# A minibinder against an MsnO8 family oxidoreductase

The target is an LLM class oxidoreductase of the MsnO8 family from Actinomyces, possibly just one domain of it. Its site combines several β-strands with neighbouring helices and loops.

Target sequence: MPASAPVLSVLDLVPVSAGRTRAQALAEMTGLARTAEACGYHRYWIAEHHGSTTYLAAATTVLMGQVLAATERIGVASGGIMLPNHAPLVVAEQVGTLAELYPGRVALGLGRAPGTDPLTASALRRRAADPRSFAQEVLETLVYLGQVPDDVPAAVPGSPVPGALPRHGAHPADGGAP

Starting binder, 66 residues: MISLEEEDKQLEKIAKAFDSPPPARAVGNGIVEGLDGEVEYDEDEEIVAVIDLLPDGRLRVRLLYF

Modelled complex:
């Protein structure tokens, strides 16, 4: 039995319209987020683009923080962070911090498409030789964000064991955390 | 290197470990309804996984297929 009708969410690429400044576009982003919340939208998604002349959504977790601070209840998600452009630990640190500040309001959408021209990719310091797959990086991100269930395979090559890195909350086996 | 098929199998194992089954929903031309309504994706942005950071500290992982 269907549980409910579909609900609506917003995807914002943070466009800069002709004749507007970047600062005005950012103010319009927070205004749109407040309007979306007032109108009953479920979630506000913020995209990731690099090298665009018309879209400002590149520092996605920074923009997520601004939207979360400007609203009271709407959920906020990356729509999505293109994981090949990032270190999984850094993504987990940023999104985990937002989740501590705004419990129950944060989601992390992850994409695997690089989507970037070669000049932009060089500027991002993307390495073509990293053998890790998207699935391996997703698992790594999950490990940094929380406890890994015992039944999740550790056979993903190159997966870190999180014994030396900070985690949210205490490590259950040790009874404490650094 | 692993194939896209093998990667999708790994992602499915990961999602099972972090998720309850989503409610069944009618889905139009490839739009996945498990993500809080209709979301149109640019092919260059291709979202594959969504991780909800729940207030009790649990993680919920949902996969999107196009």
């Amino acid at each position: 039995m269907p549980a409910s009708a579909p609900v609506l969410s917003v995807l914002d690429l943070v466009p800069v319209s002709a004749g507007r400044t970047r600062a005005q576009a950012l103010a319009e982003m927070t205004g749109l987020a407040r309007t979306a919340e007032a109108c009953g939208y479920h979630r506000y998604w913020i995209a990731e683009h690099h090298g665009s002349t018309t879209y400002l959504a590149a520092a996605t977790t920074v923009l997520m923080g601004q939207v979360l601070a400007a609203t009271e209840r709407i959920g906020v998600a990356s729509g999505g962070i293109m994981l090949p452009n990032h270190a999984p630990l850094v993504v987990a640190e940023q999104v985990g911090t937002l989740a501590e500040l705004y419990p129950g309001r944060v989601a992390l959408g992850l994409g695997r498409a690089p989507g970037t021209d070669p000049l932009t990719a060089s500027a991002l310091r993307r390495r073509a030789a990293d053998p890790r797959s998207f699935a391996q990086e997703v698992l790594e991100t999950l490990v940094y964000l929380g406890q890994v269930p015992d039944d999740v395979p550790a056979a993903v090559p190159g997966s870190p064991v999180p014994g030396a890195l900070p985690r949210h909350g205490a490590h259950p086996a040790d009874g404490g955390a650094p | 290197m692993i194939s896209l098929e093998e990667e999708d199998k790994q992602l499915e194992k990961i999602a099972k470990a972090f998720d309850s089954p989503p409610p069944a929903r009618a889905v139009g031309n490839g739009i996945v309804e498990g993500l809080d309504g209709e979301v149109e994706y640019d092919e260059d942005e291709e979202i594959v996984a969504v991780i909800d950071l729940l207030p009790d500290g649990r993680l919920r992982v949902r996969l999107l297929y196009f």

At the start, the binder's strand 3 pairs with the target's strand around L108 and L110, while its first helix lies against the target's F134, A135 and V138. None of these binders has been made or assayed, so every structure and outcome is a prediction.

## The first helix and the binder's periphery

The first variant, E7->L, is predicted to weaken binding. In the binder's first helix, E7 forms a salt bridge with the target's R112 and hydrogen bonds to the backbone of F134 and A135. Leucine can do neither, and the variant has no reliable placement. The starting design may depend on this polar anchor.

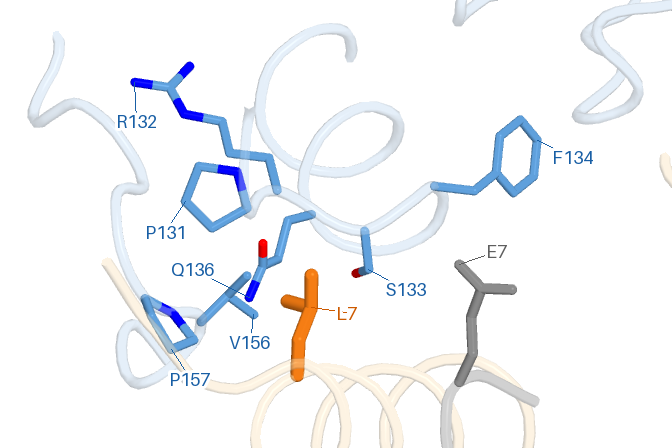
E7->L overlaid on the earlier pose near the target's S133 and F134, with the old side chain gray, the new one orange and target residues blue. Here and below, any dashes link polar atoms that lie close in one sampled model; the description keeps to bonds found in a majority of the models.

E38->Q leaves predicted binding essentially unchanged. This binder loop residue only grazes the target's V7 and S9, and glutamine makes no lasting contact, so the charge seems unimportant. The starting design is kept.

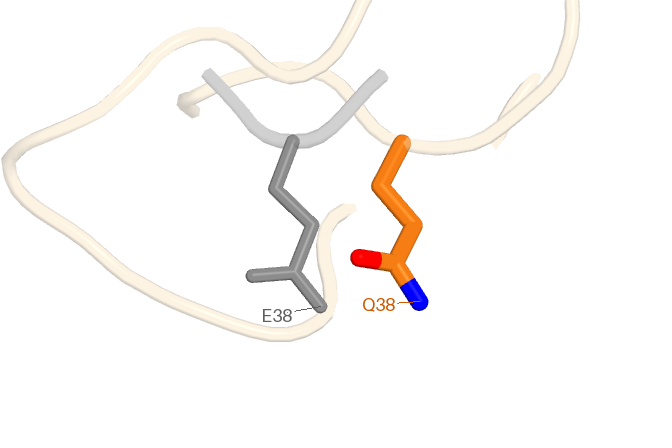
E38->Q, with the old binder overlaid on the new pose and no target residue close enough to draw.

E33->I is predicted to destabilize the complex. On the binder's strand 2, glutamate brushes the target's P6, whereas isoleucine brushes its L11. The binder shifts, bringing its I14 against the target's A135, but these contacts do not explain the loss.

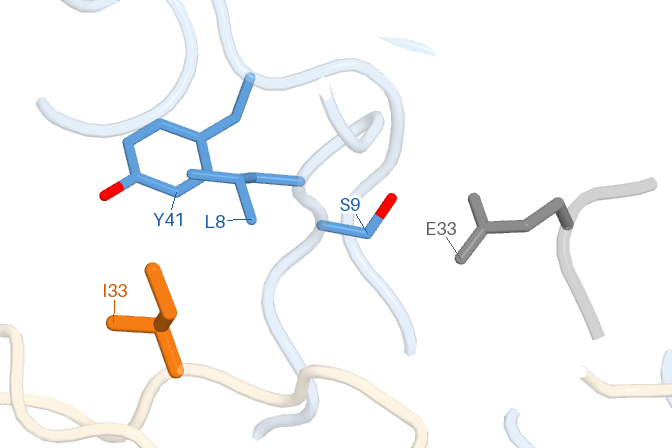
E33->I by the target's L8, S9 and Y41, with the old binder overlaid on the new pose.

## The hydrophobic face and the paired strand

L59->Y is predicted to impair binding. From the binder's strand 4, L59 rests against the target's L142 and L145, and with tyrosine the binder cannot be placed with confidence. A large ring with a hydroxyl may fit poorly against these leucines.

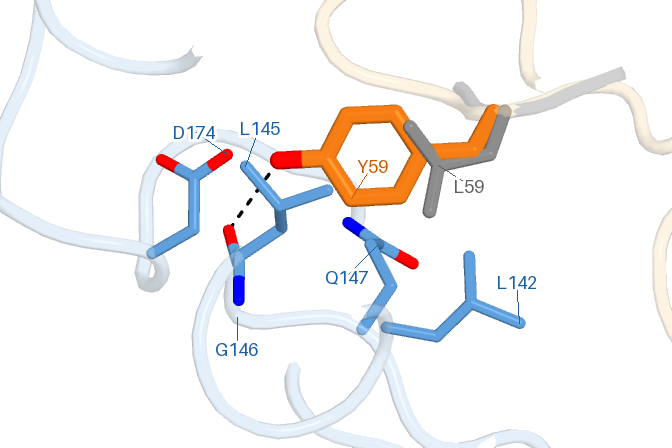
L59->Y beside the target's L142, L145 and Q147.

Together, E7->L, A17->I and I51->L are predicted to weaken binding greatly, and the pose becomes uncertain. Besides removing the glutamate, they enlarge a helix residue beside the target's P149 and reshape a strand 3 residue touching its L108 and L142. E7->L is already unfavorable alone in this design, and the shares of the other two cannot be separated.

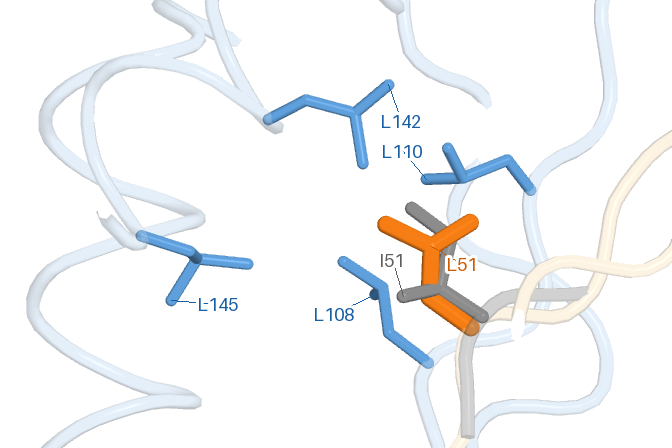
I51->L among the target's L108, L110, L142 and L145.

The next variant combines I14->V, G37->V and I47->N and is predicted to destabilize the complex. The binder's I14 and G37 make only glancing contacts, but I47, on strand 3, lies against the target's W45, G79, G80 and G109. A polar amide could be unwelcome there, although without a dependable pose or separate variants that remains a guess.

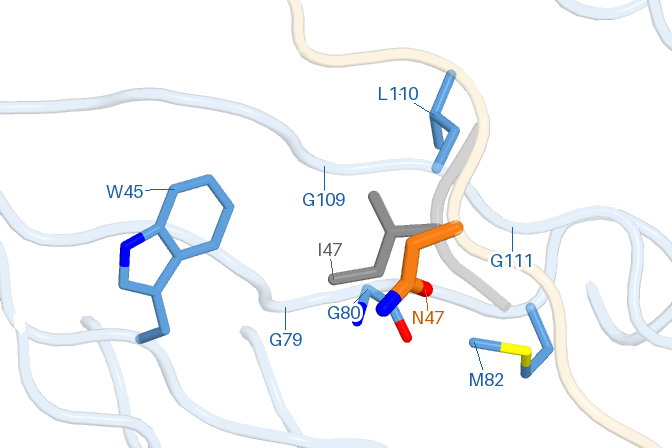
I47->N near the target's W45, G79, G80 and G109.

A17->W, G37->Y and L53->F together are predicted to strengthen binding. Tryptophan reaches the target's V152, where alanine touched P149, and tyrosine makes no steady contact. On strand 3, phenylalanine keeps leucine's contacts with the target's V95 and A99 and adds side-chain contacts with V106 and L145, though the backbone hydrogen bond to V106 drops out.

The binder also shifts: its N29 and I31 engage the target's L11, while its I47 leaves W45 and G79. Extra buried hydrophobic surface plausibly helps, but no single change can take the credit. All three are carried forward in the best design so far.

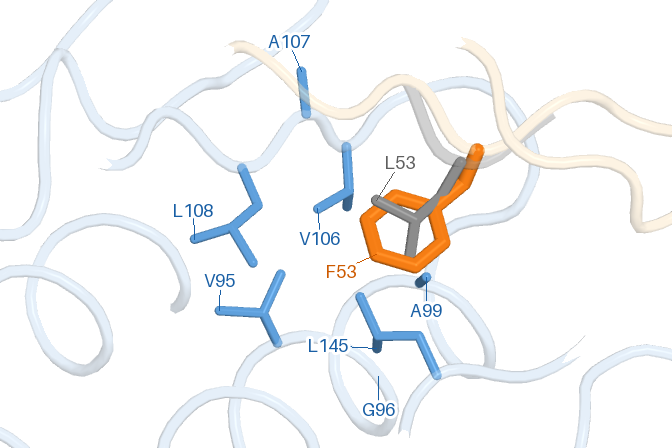
L53->F among the target's V95, A99, V106 and L145.

With L59->I, the complex is predicted to be strongly destabilized. Isoleucine meets the target's Q147 instead of L142 and L145, and the binder's I51 loses L145 too. New contacts elsewhere, including the binder's W17 with the target's L139, do not compensate. Taken with the tyrosine result, this suggests that leucine's shape matters as well as its hydrophobicity.

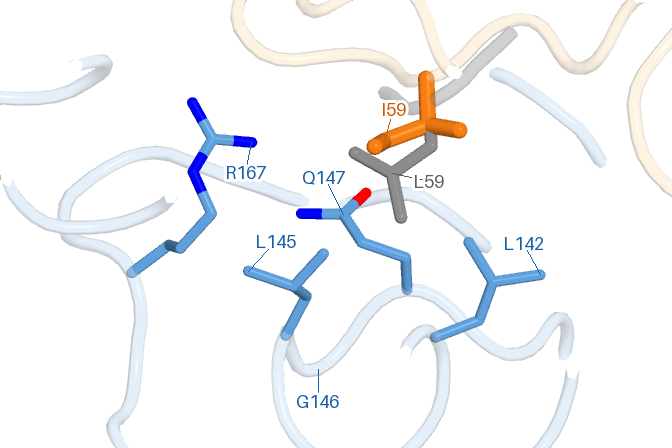
L59->I beside the target's L142, L145 and Q147.

I47->P, A49->L and F53->L are predicted to impair binding severely, and no trustworthy pose emerges. All lie on strand 3, where the binder's I47 only skims the target, A49 pairs with L110 and touches V138, and F53 sits against V95 and A99. Proline might distort the strand, or the smaller residue at 53 might leave a gap, but the effects cannot be separated.

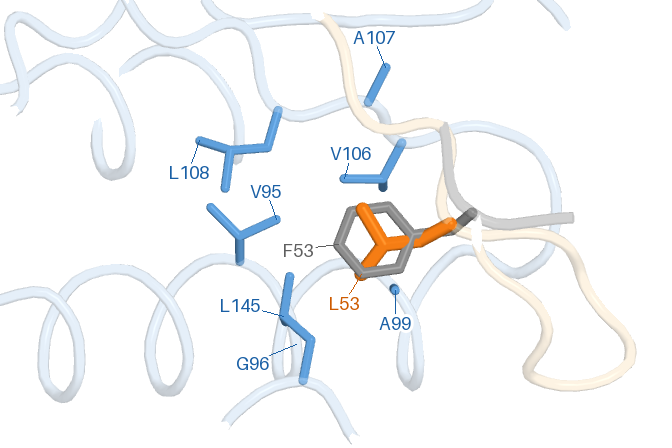
F53->L among the target's V95, A99, V106 and L145.

Binding is predicted to weaken with V61->L. On strand 4, valine contacts the target's L142, whereas leucine meets V138, and the binder's I31 loses its contact with the target's L11. The longer side chain may nudge the sheet out of position.

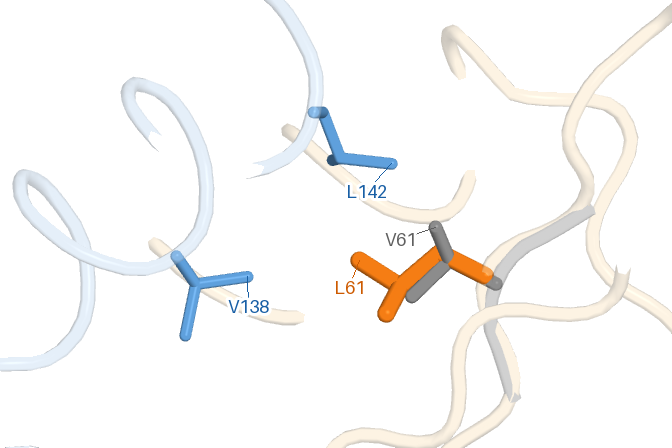
V61->L beside the target's V138 and L142.

## Around the target's F134 and the loop beyond L145

The combination E7->L, V32->M and A49->L is predicted to destabilize the complex. L7 trades glutamate's polar bonds for packing against the target's R112 and A135, and M32 gives up valine's faint contacts with P6, V7 and L8. L49 keeps its backbone bond and adds packing against the target's L110 and F134. However, the binder moves, and its N29 and I31 lose backbone bonds to the target's L11 and S9. That lost pairing may outweigh the gains, whichever change causes it.

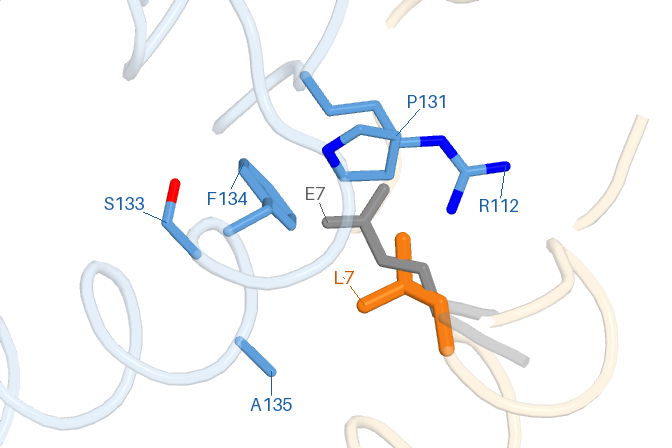
E7->L near the target's R112, F134 and A135.

F18->Y, I47->F and R58->E are predicted to weaken binding sharply. Y18 gains a hydrogen bond to the backbone of the target's Q147 but loses V148, and F47 settles against R112 and F134. On strand 4, E58 meets the target's H168 and lacks the backbone bond that R58 made to Q147. These exchanges do not account for so large a loss.

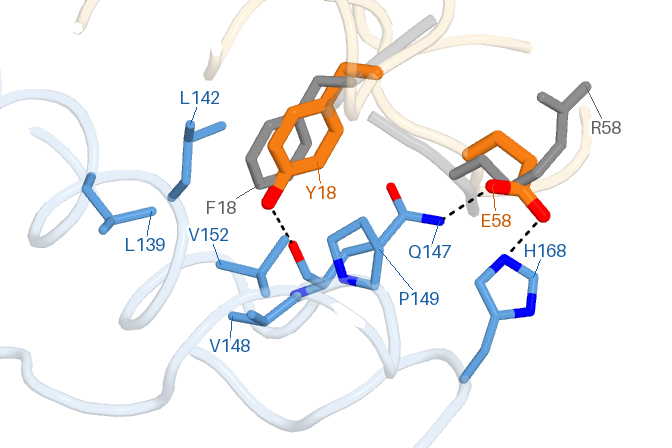
F18->Y and R58->E near the target's L142, Q147, P149 and H168.

A49->P is predicted to stabilize the complex, and it joins the best design so far. Proline keeps the backbone hydrogen bond to the target's L110 and the contact with V138, and adds packing against L110 and F134. The binder's E46 and V50 also gain contacts, with the target's R112 and G109.

Proline has no amide hydrogen and often disrupts strands, but its carbonyl can still accept a hydrogen bond. Leucine reaches the same residues in an unfavorable combination, so proline's compactness or rigidity may matter, though leucine is never tried alone.

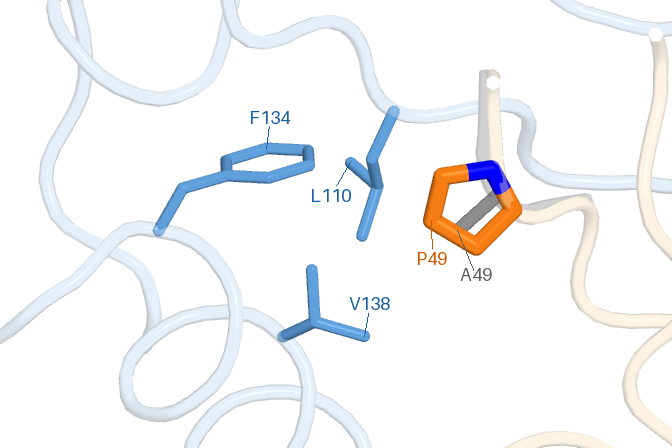
A49->P against the target's L110, F134 and V138.

## The target's sheet and its flanking leucines

A variant with N29->E, I51->V and F66->K is predicted to impair binding greatly. In a binder loop, E29 loses asparagine's backbone bond to the target's L11, and at the binder's C-terminus, lysine gives up phenylalanine's contact with that same leucine. V51 still pairs with the target's L108 but falls short of L145. The pose shifts and the binder's I31 lets go of the target's S9 and L11, so the damage could come from several places.

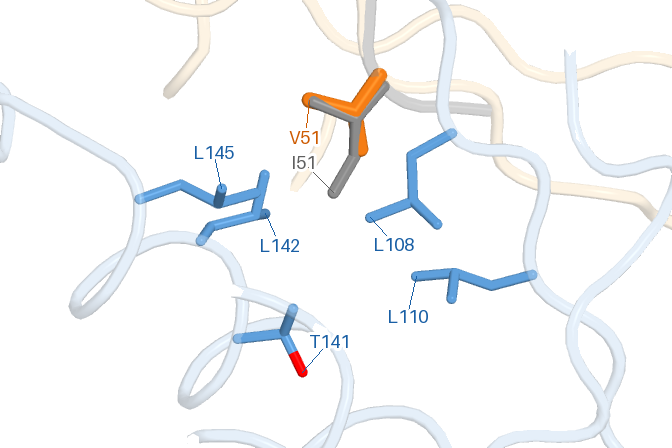
I51->V among the target's L108, L110, L142 and L145.

For I2->L, D36->P and I51->Q, the complex is predicted to be much less stable, with no well-defined pose. Near the binder's N-terminus, I2 touches the target's S133, while the loop residue D36 merely grazes S4. I51 is the likeliest source of trouble, since glutamine would put a polar group among the target's L108, L142 and L145, but it is not isolated.

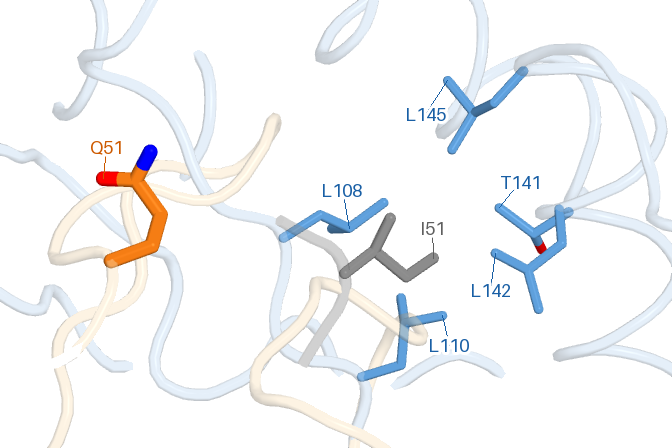
I51->Q overlaid on the earlier pose, near the target's L108, L142 and L145.

## The target's arginines

R62->F is predicted to improve binding. On the binder's strand 4, arginine sits close to the like charge of the target's R43, whereas phenylalanine lies against W45. Relief of repulsion and new aromatic packing probably both contribute. The binder's F18 also gains the target's Q147, while its V32 and E46 lose P6 and R112. The change is carried forward.

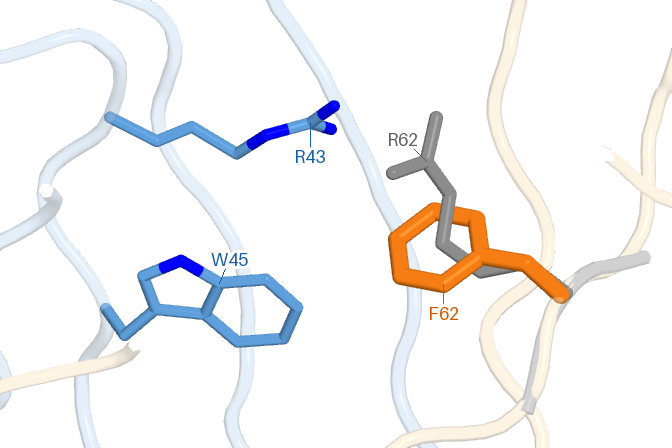
R62->F beside the target's R43 and W45.

Made alone in this design, E7->L is predicted to leave binding about the same, and glutamate stays. Leucine packs against the target's R112, F134 and A135 in place of the polar bonds. The binder's D8 also loses its salt bridge to R112, but its E46 gains a hydrogen bond to that residue's backbone. Since the same change is unfavorable in the starting design, the interface may now depend less on this anchor.

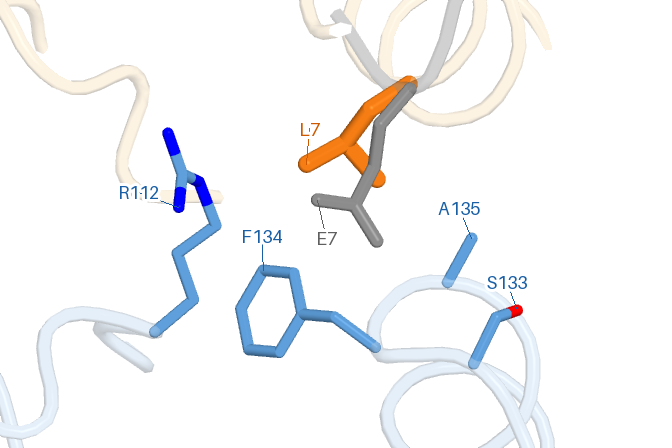
E7->L beside the target's R112, S133, F134 and A135.

## What this target wants from a binder

The best design overall carries A17->W, G37->Y, A49->P, L53->F and R62->F. It is predicted to bind far more strongly than the start, with a confidently modelled interface.

Final binder: MISLEEEDKQLEKIAKWFDSPPPARAVGNGIVEGLDYEVEYDEDEEIVPVIDFLPDGRLRVFLLYF

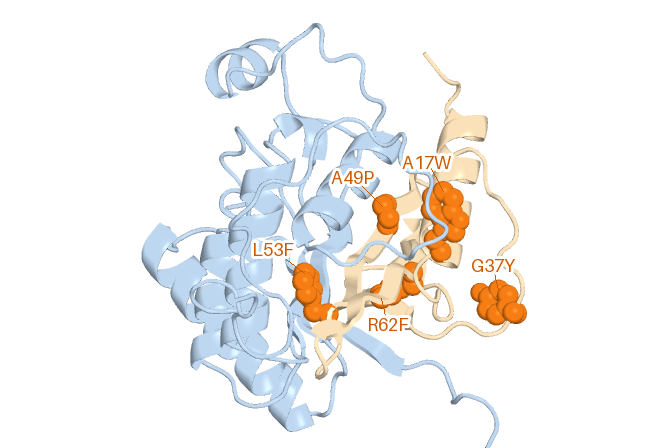
The final complex, with the target pale blue, the binder pale orange and the changed side chains as orange spheres.

The predictions favor a binder that pairs backbone with backbone along two target strands. Binder positions 49, 51 and 53 bond to the target's L110, L108 and V106, and positions 29, 31 and 33 to its L11, S9 and V7.

Around that pairing, they favor closely fitted hydrophobic side chains: proline at 49 against the target's F134 and V138, leucine at 59 by L145, valine at 61 by L142, and phenylalanine at 62 against W45. Isoleucine at 51, phenylalanine at 53 and tryptophan at 17 also appear well suited, though their evidence comes only from combined changes. Acidic residues at binder positions 7 and 8 complement the target's R112, and those at 33 and 52 its R43, although the glutamate at 7 is replaceable in the final design.

The predictions argue against a positive charge beside the target's R43, tyrosine or isoleucine at binder position 59, leucine at 61 and isoleucine at 33. More tentatively, they disfavor polar side chains among the target's leucines, and added packing that comes at the cost of strand pairing.